The target is the bacterial small ribosomal subunit protein bS16, and the binder is a nanobody; both are numbered sequentially along the chains shown.

Target sequence: MLRIRLQRFGTKNEPTYRLVVAEQHIRRDGRFVEVLGHYNPSARGKATPLVINVERVDHWIKLGAQPSDTAKSLVKRARATIKA

Starting nanobody: QVQLVESGGGLVQPGGSLRLSCAASGFTVSNYWMAWFRQAPGKEREGVSWLYSPGGDTTYVDSVKDRFTISRHNANNTVYLQMNMLKPEDTAIYYCAAYLPISKLVIYVLRTYWGQGTQVTVSS

Folding the sequences together gives this model.
């Protein structure tokens, strides 16, 4: 089963996350099929907290990937940005 | 006019090496996420490796980890994929991809731009 979820890639107490497509039930944490975005909850000033490829997210959802609740929230924020 | 031109593909024996190049124009490769994908006959195009900007971090799918290396050379605006210890299952068309923003407000929404691809064939 494919999932769209966040993976932590930050080090030294500065967590950053990548939004990925990954196999859920057989694979260890850190394994993935594709990287879909980057999320920096500590972004300040002009730095963007979220970079996301909605086109690729939609591709994987169409193929049956299931996004986590956090991933759904981030995708919803991104979709709202482009609908304006 | 974003353009990505791959080169360096070819026929190679198992265990051999190839280096793919992706010459970019219309944008600066060091400013944006770059990637390599591949597509074997009858299969979905799948990700191989990503190079993130501006930090330069790299990520690989497990099947190529420790065998493939993505890099960039900013002076010639080119991204590379060094492929070592090649196996028959690496046979595919390899595509360079660039992730460029279509929205740069608070949230950056990206679009994928693809090259035409270069064939890599690993066979005895």
């Amino acid at each position: 089963m494919l999932r769209i979820r966040l993976q932590r890639f930050g080090t030294k107490n500065e967590p950053t996350y990548r939004l990925v497509v990954a196999e859920q039930h057989i694979r260890r944490d850190g394994r993935f099929v594709e990287v879909l975005g980057h999320y920096n909850p500590s972004a300040r000033g002009k730095a963007t907290p979220l970079v996301i490829n909605v086109e690729r997210v939609d591709h994987w959802i169409k193929l049956g990937a299931q996004p986590s609740d956090t991933a759904k929230s981030l995708v919803k924020r991104a979709r709202a940005t482009i609908k304006a | 006019q974003v353009q990505l031109v791959e080169s360096g593909g070819g026929l190679v024996q198992p265990g051999g090496s190839l280096r793919l190049s992706c010459a970019a124009s219309g944008f600066t490769v060091s400013n944006y996420w770059m990637a390599w994908f591949r597509q074997a006959p009858g299969k979905e195009r799948e990700g191989v490796s990503w190079l993130y900007s501006p930090g330069g971090d790299t990520t690989y799918v497990d099947s190529v980890k420790d065998r493939f290396t993505i890099s960039r050379h900013n002076a010639n605006n080119t991204v590379y994929l060094q492929m070592n210890m090649l196996k028959p299952e690496d046979t595919a068309i390899y595509y360079c991809a660039a992730y460029l923003p279509i929205s740069k407000l608070v949230i950056y929404v990206l679009r994928t731009y693809w090259g035409q691809g270069t064939q890599v064939t690993v066979s005895s």

The structures and the effects described here were computed from models and interface scores, not measured by experiment.

The first variant has tyrosine in place of Thr59, in CDR2. In the starting design, Thr59 hydrogen-bonds to the target's Arg18 and lies against its Phe32. The substitution is predicted to have no real effect on binding to the target, so Thr59 stays. Tyr59 keeps the contact with Phe32 but loses the hydrogen bond to Arg18. A plausible reading is that the larger aromatic ring makes up for the lost polar contact.

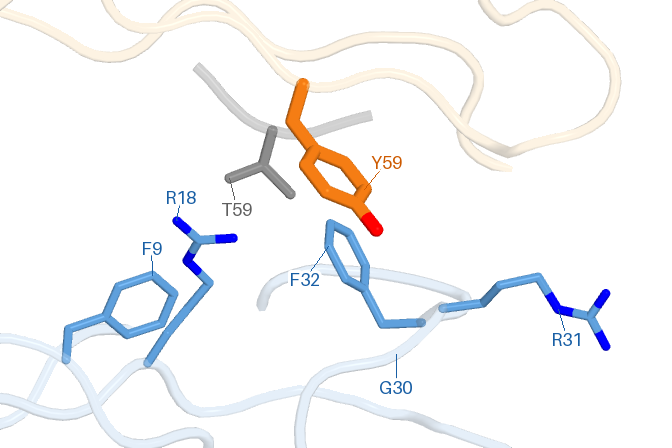
Tyrosine in place of Thr59, with the old side chain gray, the new one orange and target residues, including Arg18 and Phe32, blue. The close-ups each come from a single predicted structure, whose polar contacts are dashed; the text counts only contacts that most of the models share.

The next variant has arginine in place of Tyr108, in CDR3. Tyr108 touches the target's Thr48 and Val51, while its backbone pairs with the backbones of Leu50 and Ile52. The binder's predicted grip on the target is greatly tightened by this change, and Arg108 enters the running best. Arg108 itself keeps every one of those contacts. The differences lie nearby: the backbone of the binder's Thr112 now hydrogen-bonds to the target's Glu55, and the binder's Trp114 rests on Arg56. These may contribute, but the contacts at position 108 don't explain so large a gain.

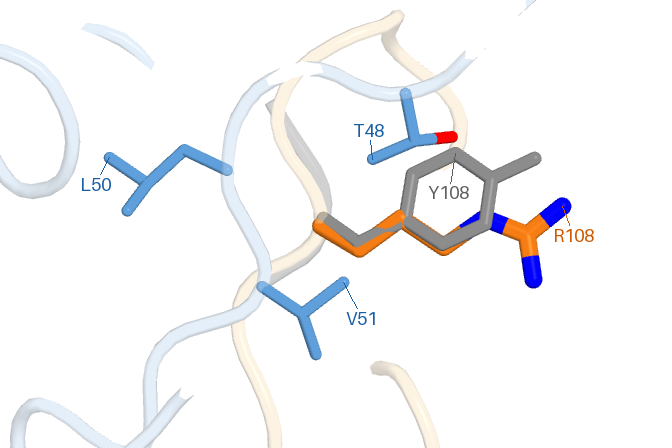
Arginine in place of Tyr108, shown with Thr48, Leu50 and Val51 of the target.

Methionine in place of Ile107 comes next. This CDR3 isoleucine sits against the target's Leu50, Arg77 and Ala78. Following the substitution, the complex with the target is predicted to be far less stable, and Ile107 is kept. The model no longer places the binder convincingly, so there are no new contacts to interpret. Methionine is also hydrophobic and of similar size, so a simple loss of greasy character can't be the reason; its more flexible side chain may be a poorer fit.

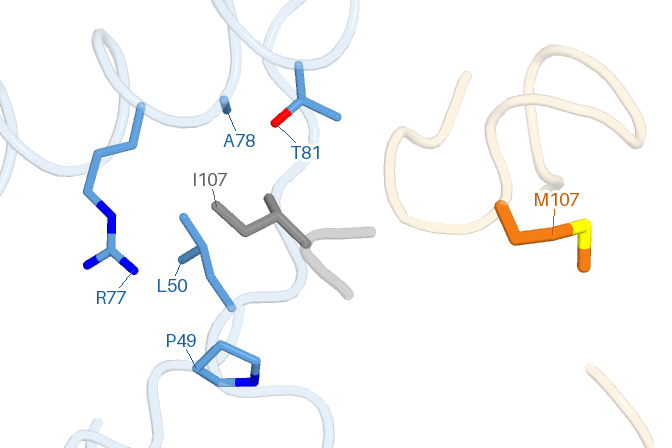
Methionine in place of Ile107, laid onto the earlier design's pose, near Leu50, Arg77 and Ala78 of the target.

The following variant has valine in place of Arg108. In the running best, Arg108 touches the target's Thr48 and Val51 and holds backbone pairings with Leu50 and Ile52. The substitution renders the binder less potent, by prediction, at binding the target, so arginine stays. Val108 retains all of these contacts, but the hydrogen bond from Thr112's backbone to Glu55 and the contact between Trp114 and Arg56 both disappear. Arginine's advantage thus seems to go with subtler effects around it than with its own listed contacts.

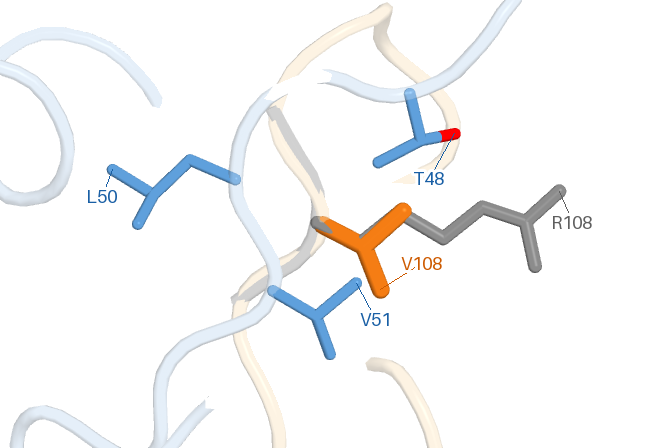
Valine in place of Arg108, shown with Thr48, Leu50 and Val51 of the target.

Position 107 is then revisited with tryptophan in place of Ile107, which still lies against the target's Leu50, Arg77 and Ala78. Swapped into the running best, this change is expected to impair binding to the target severely, and it is not carried forward. Again the model settles on no trustworthy placement. Tryptophan is hydrophobic but much bulkier than isoleucine, so the likely trouble is size.

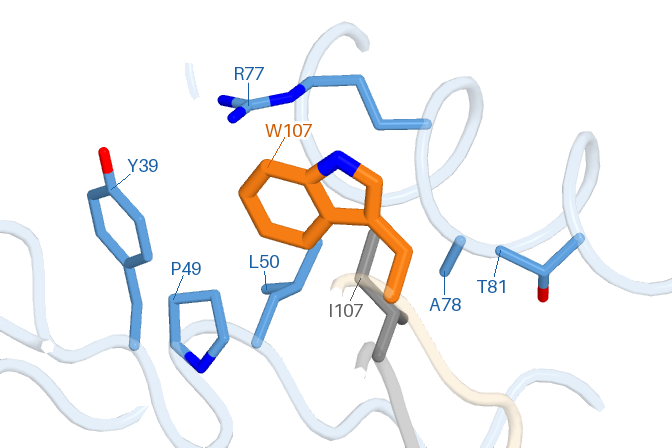
Tryptophan in place of Ile107, laid near target residues including Leu50, Arg77 and Ala78.

Another variant has glutamate in place of Leu110, in CDR3. Leu110 packs against the target's Val51, Ile52 and Asn53, and its backbone pairs with that of Ile52. Glutamate for Leu110 — predicted call: far worse; leucine remains. The binder shifts in its pose, the pairing with Ile52 is gone, and Glu110 only grazes Ile52, Asn53, Val54 and Glu55. Elsewhere, Val61 loses Phe32, the backbone of Val106 loses its hydrogen bond to Thr48, and Val109 loses Val54. A negative charge probably sits poorly where leucine met a largely hydrophobic strand.

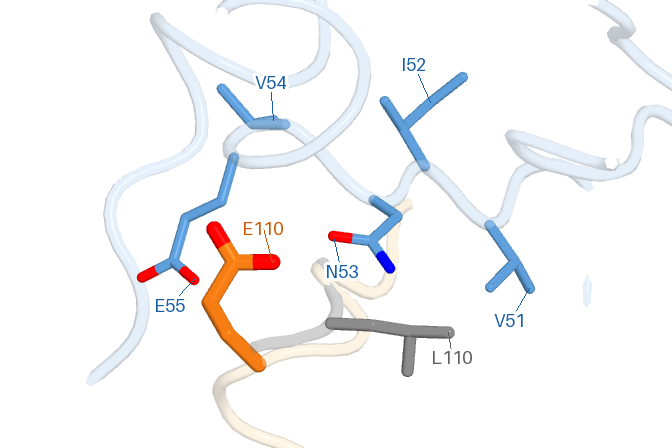
Glutamate in place of Leu110, shown with target residues Val51 through Glu55.

Next, asparagine takes the place of Ile107 and its contacts with Leu50, Arg77 and Ala78. The substitution is predicted to impair binding to the target severely, leaving the running best unchanged. Here too, no believable arrangement of the complex emerges. Asparagine is polar, and it likely gives up the hydrophobic contact that isoleucine makes with Leu50 and Ala78.

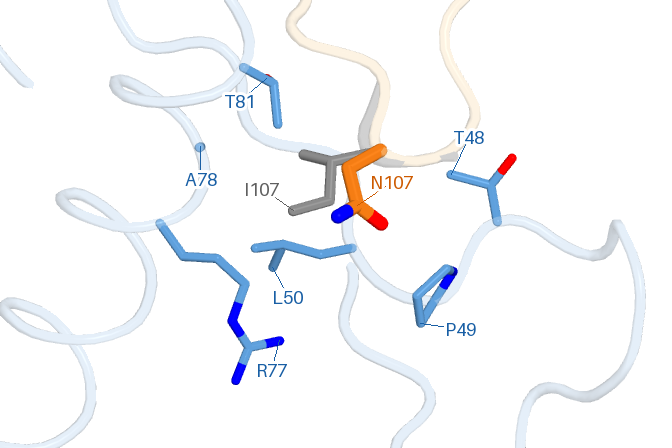
Asparagine in place of Ile107, near target residues including Leu50, Arg77 and Ala78.

Leucine in place of Val109 follows. This CDR3 valine nestles among the target's Val54, Ala78 and Ile82. The binder's computed grip on the target is thereby loosened by a wide margin, and Val109 stays. Leu109 still meets Ala78 and picks up Thr81, but it loses Val54 and Ile82. The binder's Tyr52 gains Arg18, while Val106's backbone hydrogen bond to Thr48 is lost. Leucine is just as greasy as valine but larger, which suggests a site with little room to spare.

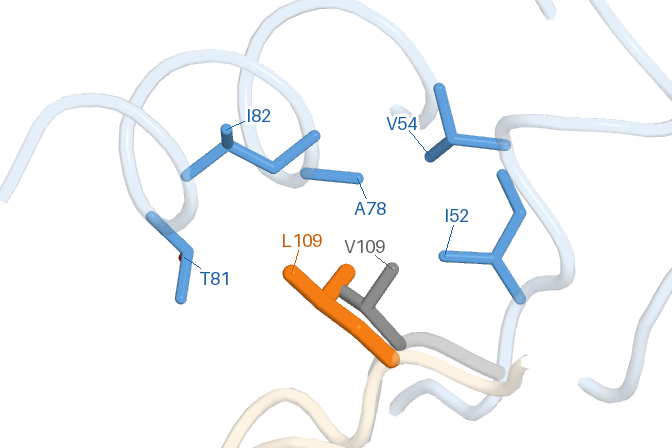
Leucine in place of Val109, shown with target residues including Val54, Ala78 and Ile82.

The next variant moves to CDR2, with phenylalanine in place of Tyr52, which touches the target's His38 in the running best. Following this substitution, the complex with the target is predicted to be more stable, and Phe52 is carried forward. Phe52 now packs against Arg18 and Val35. The gain comes even though Val61 lets go of Phe32 and Trp114 lets go of Arg56. Without tyrosine's hydroxyl, the ring is less polar, which may suit contact with Val35.

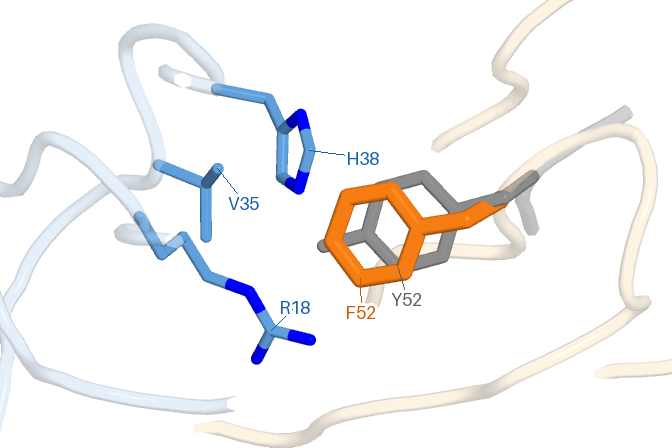
Phenylalanine in place of Tyr52, shown with Arg18, Val35 and His38 of the target.

Then comes lysine in place of Leu105, a CDR3 residue that lies against the target's Thr81. The substitution is predicted to render the binder far less potent at binding the target, so Leu105 stays. Lys105 has no lasting contact of its own. Its neighbors rearrange: Tyr99 reaches Asn53, and Val106 moves from Pro49 to Thr81 and Ile82, while Ile107 loses Leu50 and Arg77. Arg77, Arg79 and Lys83 make this stretch of the target basic, so a second positive charge is probably repelled.

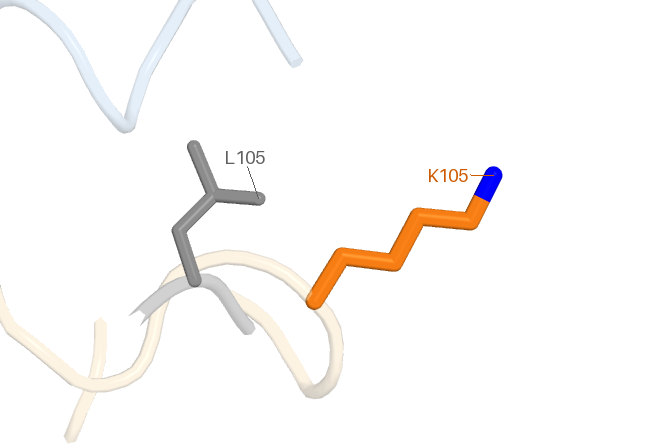
Lysine in place of Leu105, with the old binder laid onto the new pose and no target residue close enough to be drawn.

A neighboring variant has asparagine in place of Val106, which packs against the target's Pro49. Swapped into the running best, this change is not expected to alter binding to the target, and valine is kept. Asn106 still rests on Pro49, and the binder's Tyr99 gains a contact with Asn53. This position seems to tolerate a polar side chain as well as a hydrophobic one.

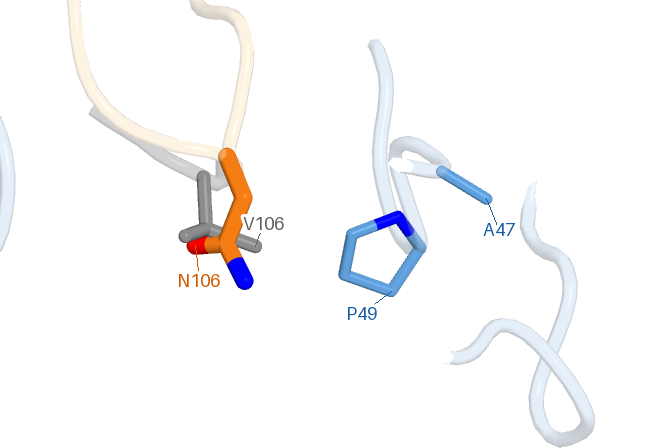
Asparagine in place of Val106, shown with Ala47 and Pro49 of the target.

Position 105 returns with serine in place of Leu105, whose contact is with the target's Thr81. Serine for Leu105 — predicted call: better; it joins the running best. Ser105 itself has only a slight brush with Thr81, while the neighboring Val106 gains Lys46. Leucine's hydrophobic bulk evidently isn't needed here, and a small, uncharged, polar residue may be more at ease beside a threonine.

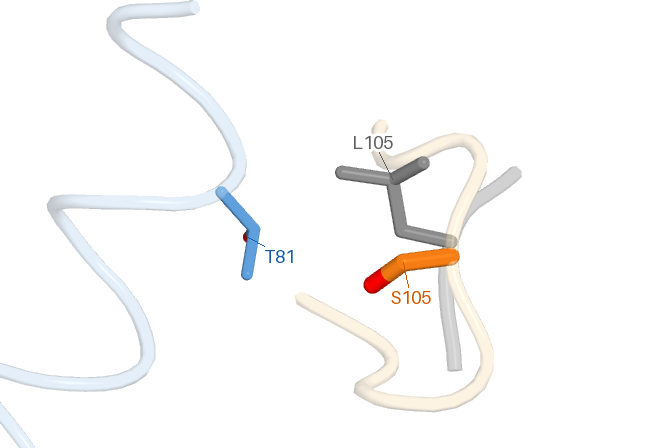
Serine in place of Leu105, shown with Thr81 of the target.

The same position is then given arginine in place of Ser105, which makes only that faint contact with Thr81. The substitution is predicted to impair binding to the target severely, so serine stays. Arg105 finds no stable partner on the target, and Val106 loses Lys46. Charge repulsion from the target's nearby basic residues is again the likely reason.

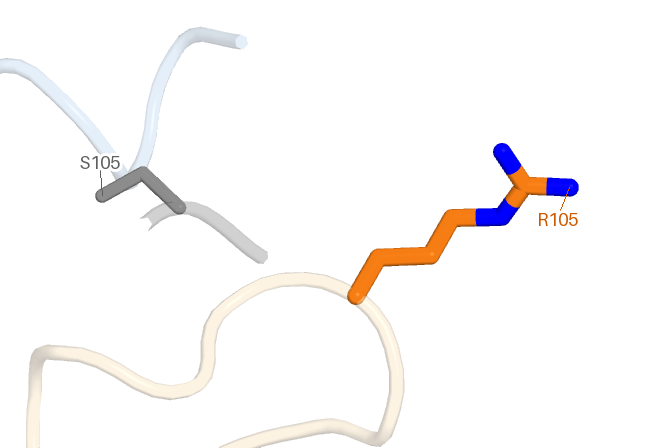
Arginine in place of Ser105, with the old binder laid onto the new pose and no target residue close enough to be drawn.

Next is valine in place of Leu110, which packs against the target's Val51, Ile52 and Asn53 and pairs backbone to backbone with Ile52. The binder's predicted grip on the target is kept much as it was, and leucine is retained. Val110 preserves the Ile52 pairing and the contact with Asn53, but no longer packs against Val51 or Ile52. Trp33 gains Val35, while Glu44 loses Leu63 and Arg108 loses Thr48. A smaller aliphatic side chain appears to be enough here.

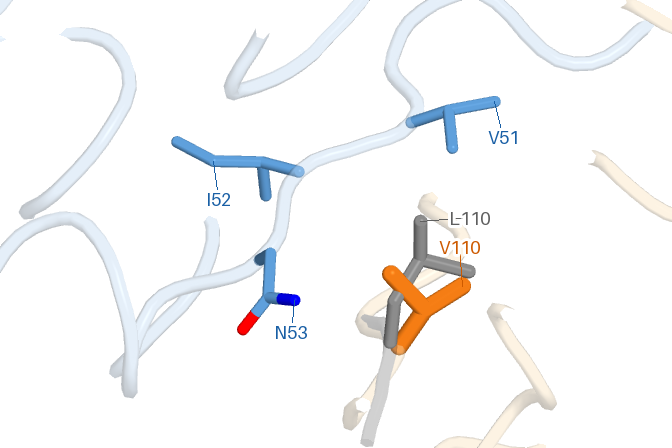
Valine in place of Leu110, shown with Val51, Ile52 and Asn53 of the target.

The next variant has lysine in place of Val109, the residue set among the target's Val54, Ala78 and Ile82. Following the substitution, the complex with the target is predicted to be far less stable, and valine remains. Lys109 keeps only Ala78. Thr59 gains a hydrogen bond to Arg18, and Ile107 loses Thr81. A long, charged side chain is likely a poor match for this small hydrophobic site.

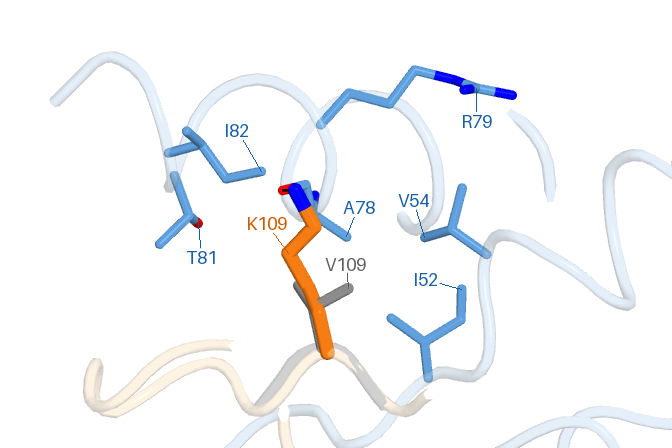
Lysine in place of Val109, shown with target residues including Val54, Ala78 and Ile82.

Glutamate in place of Ile107 is next. In the current running best, Ile107 packs against the target's Leu50, Ala78 and Thr81. The substitution renders the binder less potent, by prediction, at binding the target, and isoleucine stays. Glu107 forms a salt bridge with Arg77 and touches Pro49 and Leu50, but Ala78 and Thr81 are lost, as is Val106's contact with Lys46. The new charge pair probably doesn't repay the cost of burying a charge and losing hydrophobic contact.

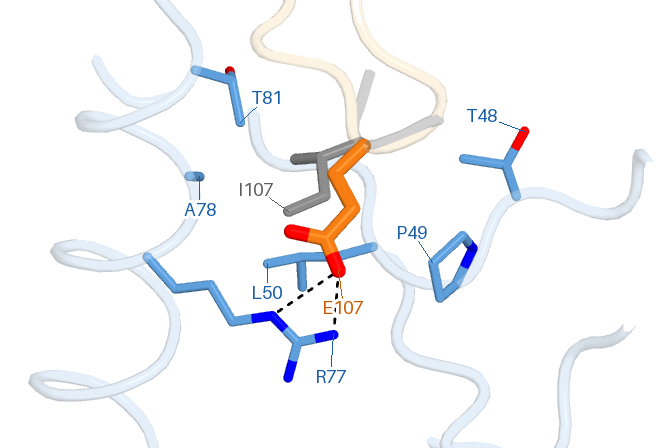
Glutamate in place of Ile107, shown with target residues including Leu50, Arg77 and Ala78.

In CDR2, another variant has lysine in place of Trp50, which spreads over the target's Phe32, Glu34 and Val35. Swapped into the running best, this change is predicted to impair binding to the target severely, so tryptophan is kept. The side chain of Lys50 hydrogen-bonds to the backbone of Val35, and the binder's Asp57 forms a salt bridge with Arg18. These polar gains evidently don't replace the broad aromatic surface that covered Phe32 and Val35.

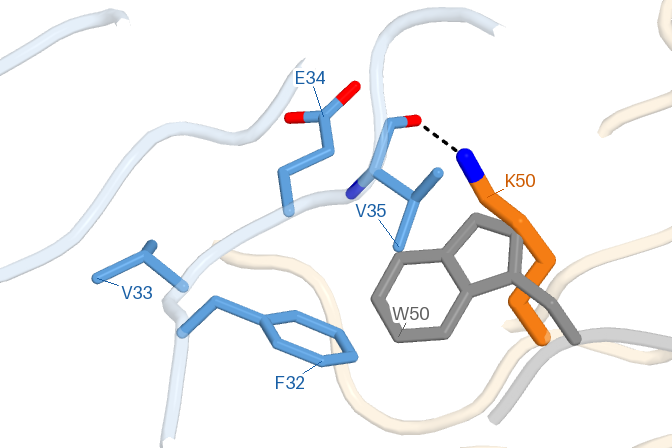
Lysine in place of Trp50, shown with target residues Phe32 through Val35.

Tyrosine in place of Ile107 follows, at the site facing the target's Leu50, Ala78 and Thr81. Tyrosine for Ile107 — predicted call: worse; isoleucine holds its place. Tyr107 touches Pro49, Leu50, Arg77 and Thr81 but loses Ala78. Ser105 now packs against Thr81, while Val106 loses Lys46. Tyr107 gains more contacts than it loses, so their number doesn't explain the result; its larger, more polar side chain may simply suit the site less well.

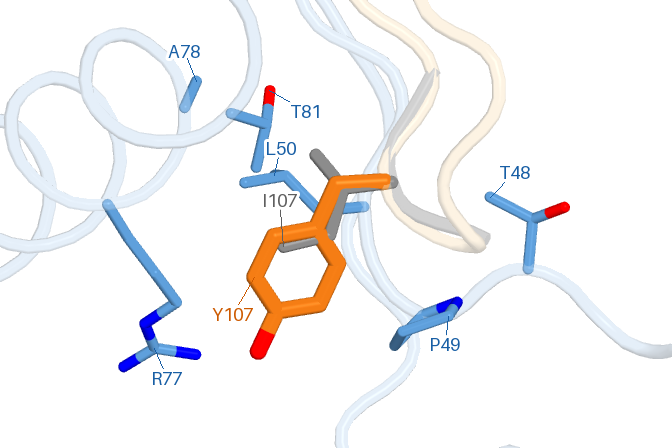
Tyrosine in place of Ile107, shown with target residues including Leu50, Arg77 and Ala78.

The next variant has valine in place of Thr112, a CDR3 residue that hydrogen-bonds to the target's Asn53. The substitution is predicted to impair binding to the target, and threonine stays. Val112 merely skims Asn53, Glu55 and Arg56, although Trp33 gains Val35. Valine is close to threonine in size but has no hydroxyl, so the missing hydrogen bond is the likely cause.

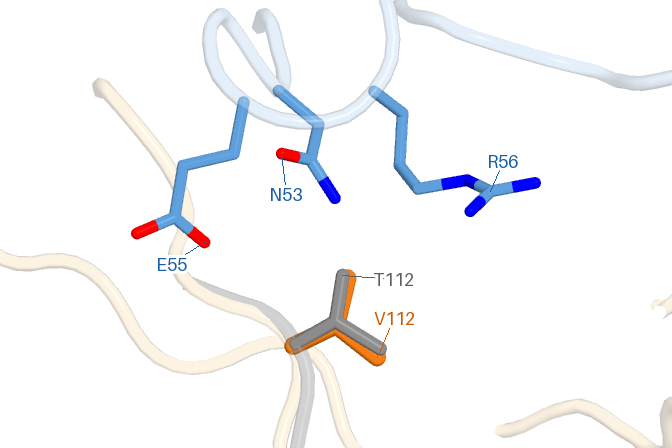
Valine in place of Thr112, shown with Asn53, Glu55 and Arg56 of the target.

The overall best is therefore the design with Arg108, Phe52 and Ser105, predicted to bind far better than the starting nanobody.

Final nanobody: QVQLVESGGGLVQPGGSLRLSCAASGFTVSNYWMAWFRQAPGKEREGVSWLFSPGGDTTYVDSVKDRFTISRHNANNTVYLQMNMLKPEDTAIYYCAAYLPISKSVIRVLRTYWGQGTQVTVSS

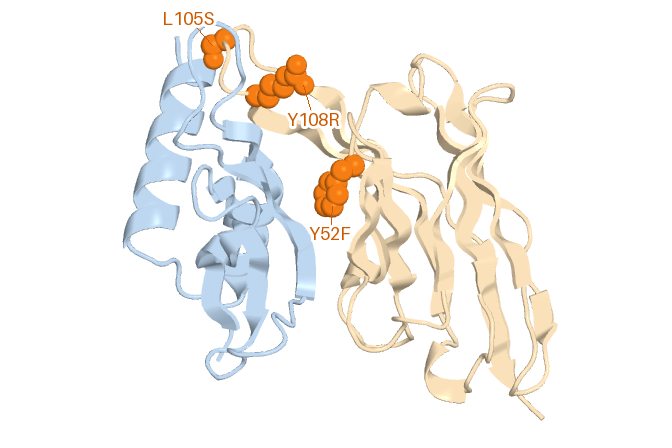
The whole final complex, with the target pale blue, the binder pale orange and the side chains that differ from the start shown as orange spheres.

For this target, the predictions favor a CDR3 that lays hydrophobic side chains along the strand around Leu50 to Asn53 and against the helix bearing Ala78 and Ile82. Position 107 is the most demanding: isoleucine outperforms methionine, tryptophan, asparagine, glutamate and tyrosine, so neither greasiness, nor size, nor a salt bridge to Arg77 is enough alone. Position 109 favors a compact valine over both a larger leucine and a charged lysine. Position 110 accepts leucine or valine, but not glutamate.

Around these, position 112 favors threonine and its hydrogen bond to Asn53. Arginine is preferred at 108 over both tyrosine and valine, though the contacts leave the reason uncertain. In CDR2, a broad aromatic at 50 is favored over lysine for covering Phe32 and Val35, and phenylalanine at 52 over tyrosine. Positions 59 and 106 look forgiving in the one substitution tried at each.

What to avoid is mostly misplaced charge. Lysine and arginine both do badly at 105, beside the target's basic stretch, where small, neutral serine is favored even over leucine. Charged residues also fare poorly at 107, 109 and 110, where the binder meets hydrophobic surface. A new hydrogen bond or salt bridge, as at 50 or 107, is not predicted to make up for lost hydrophobic packing.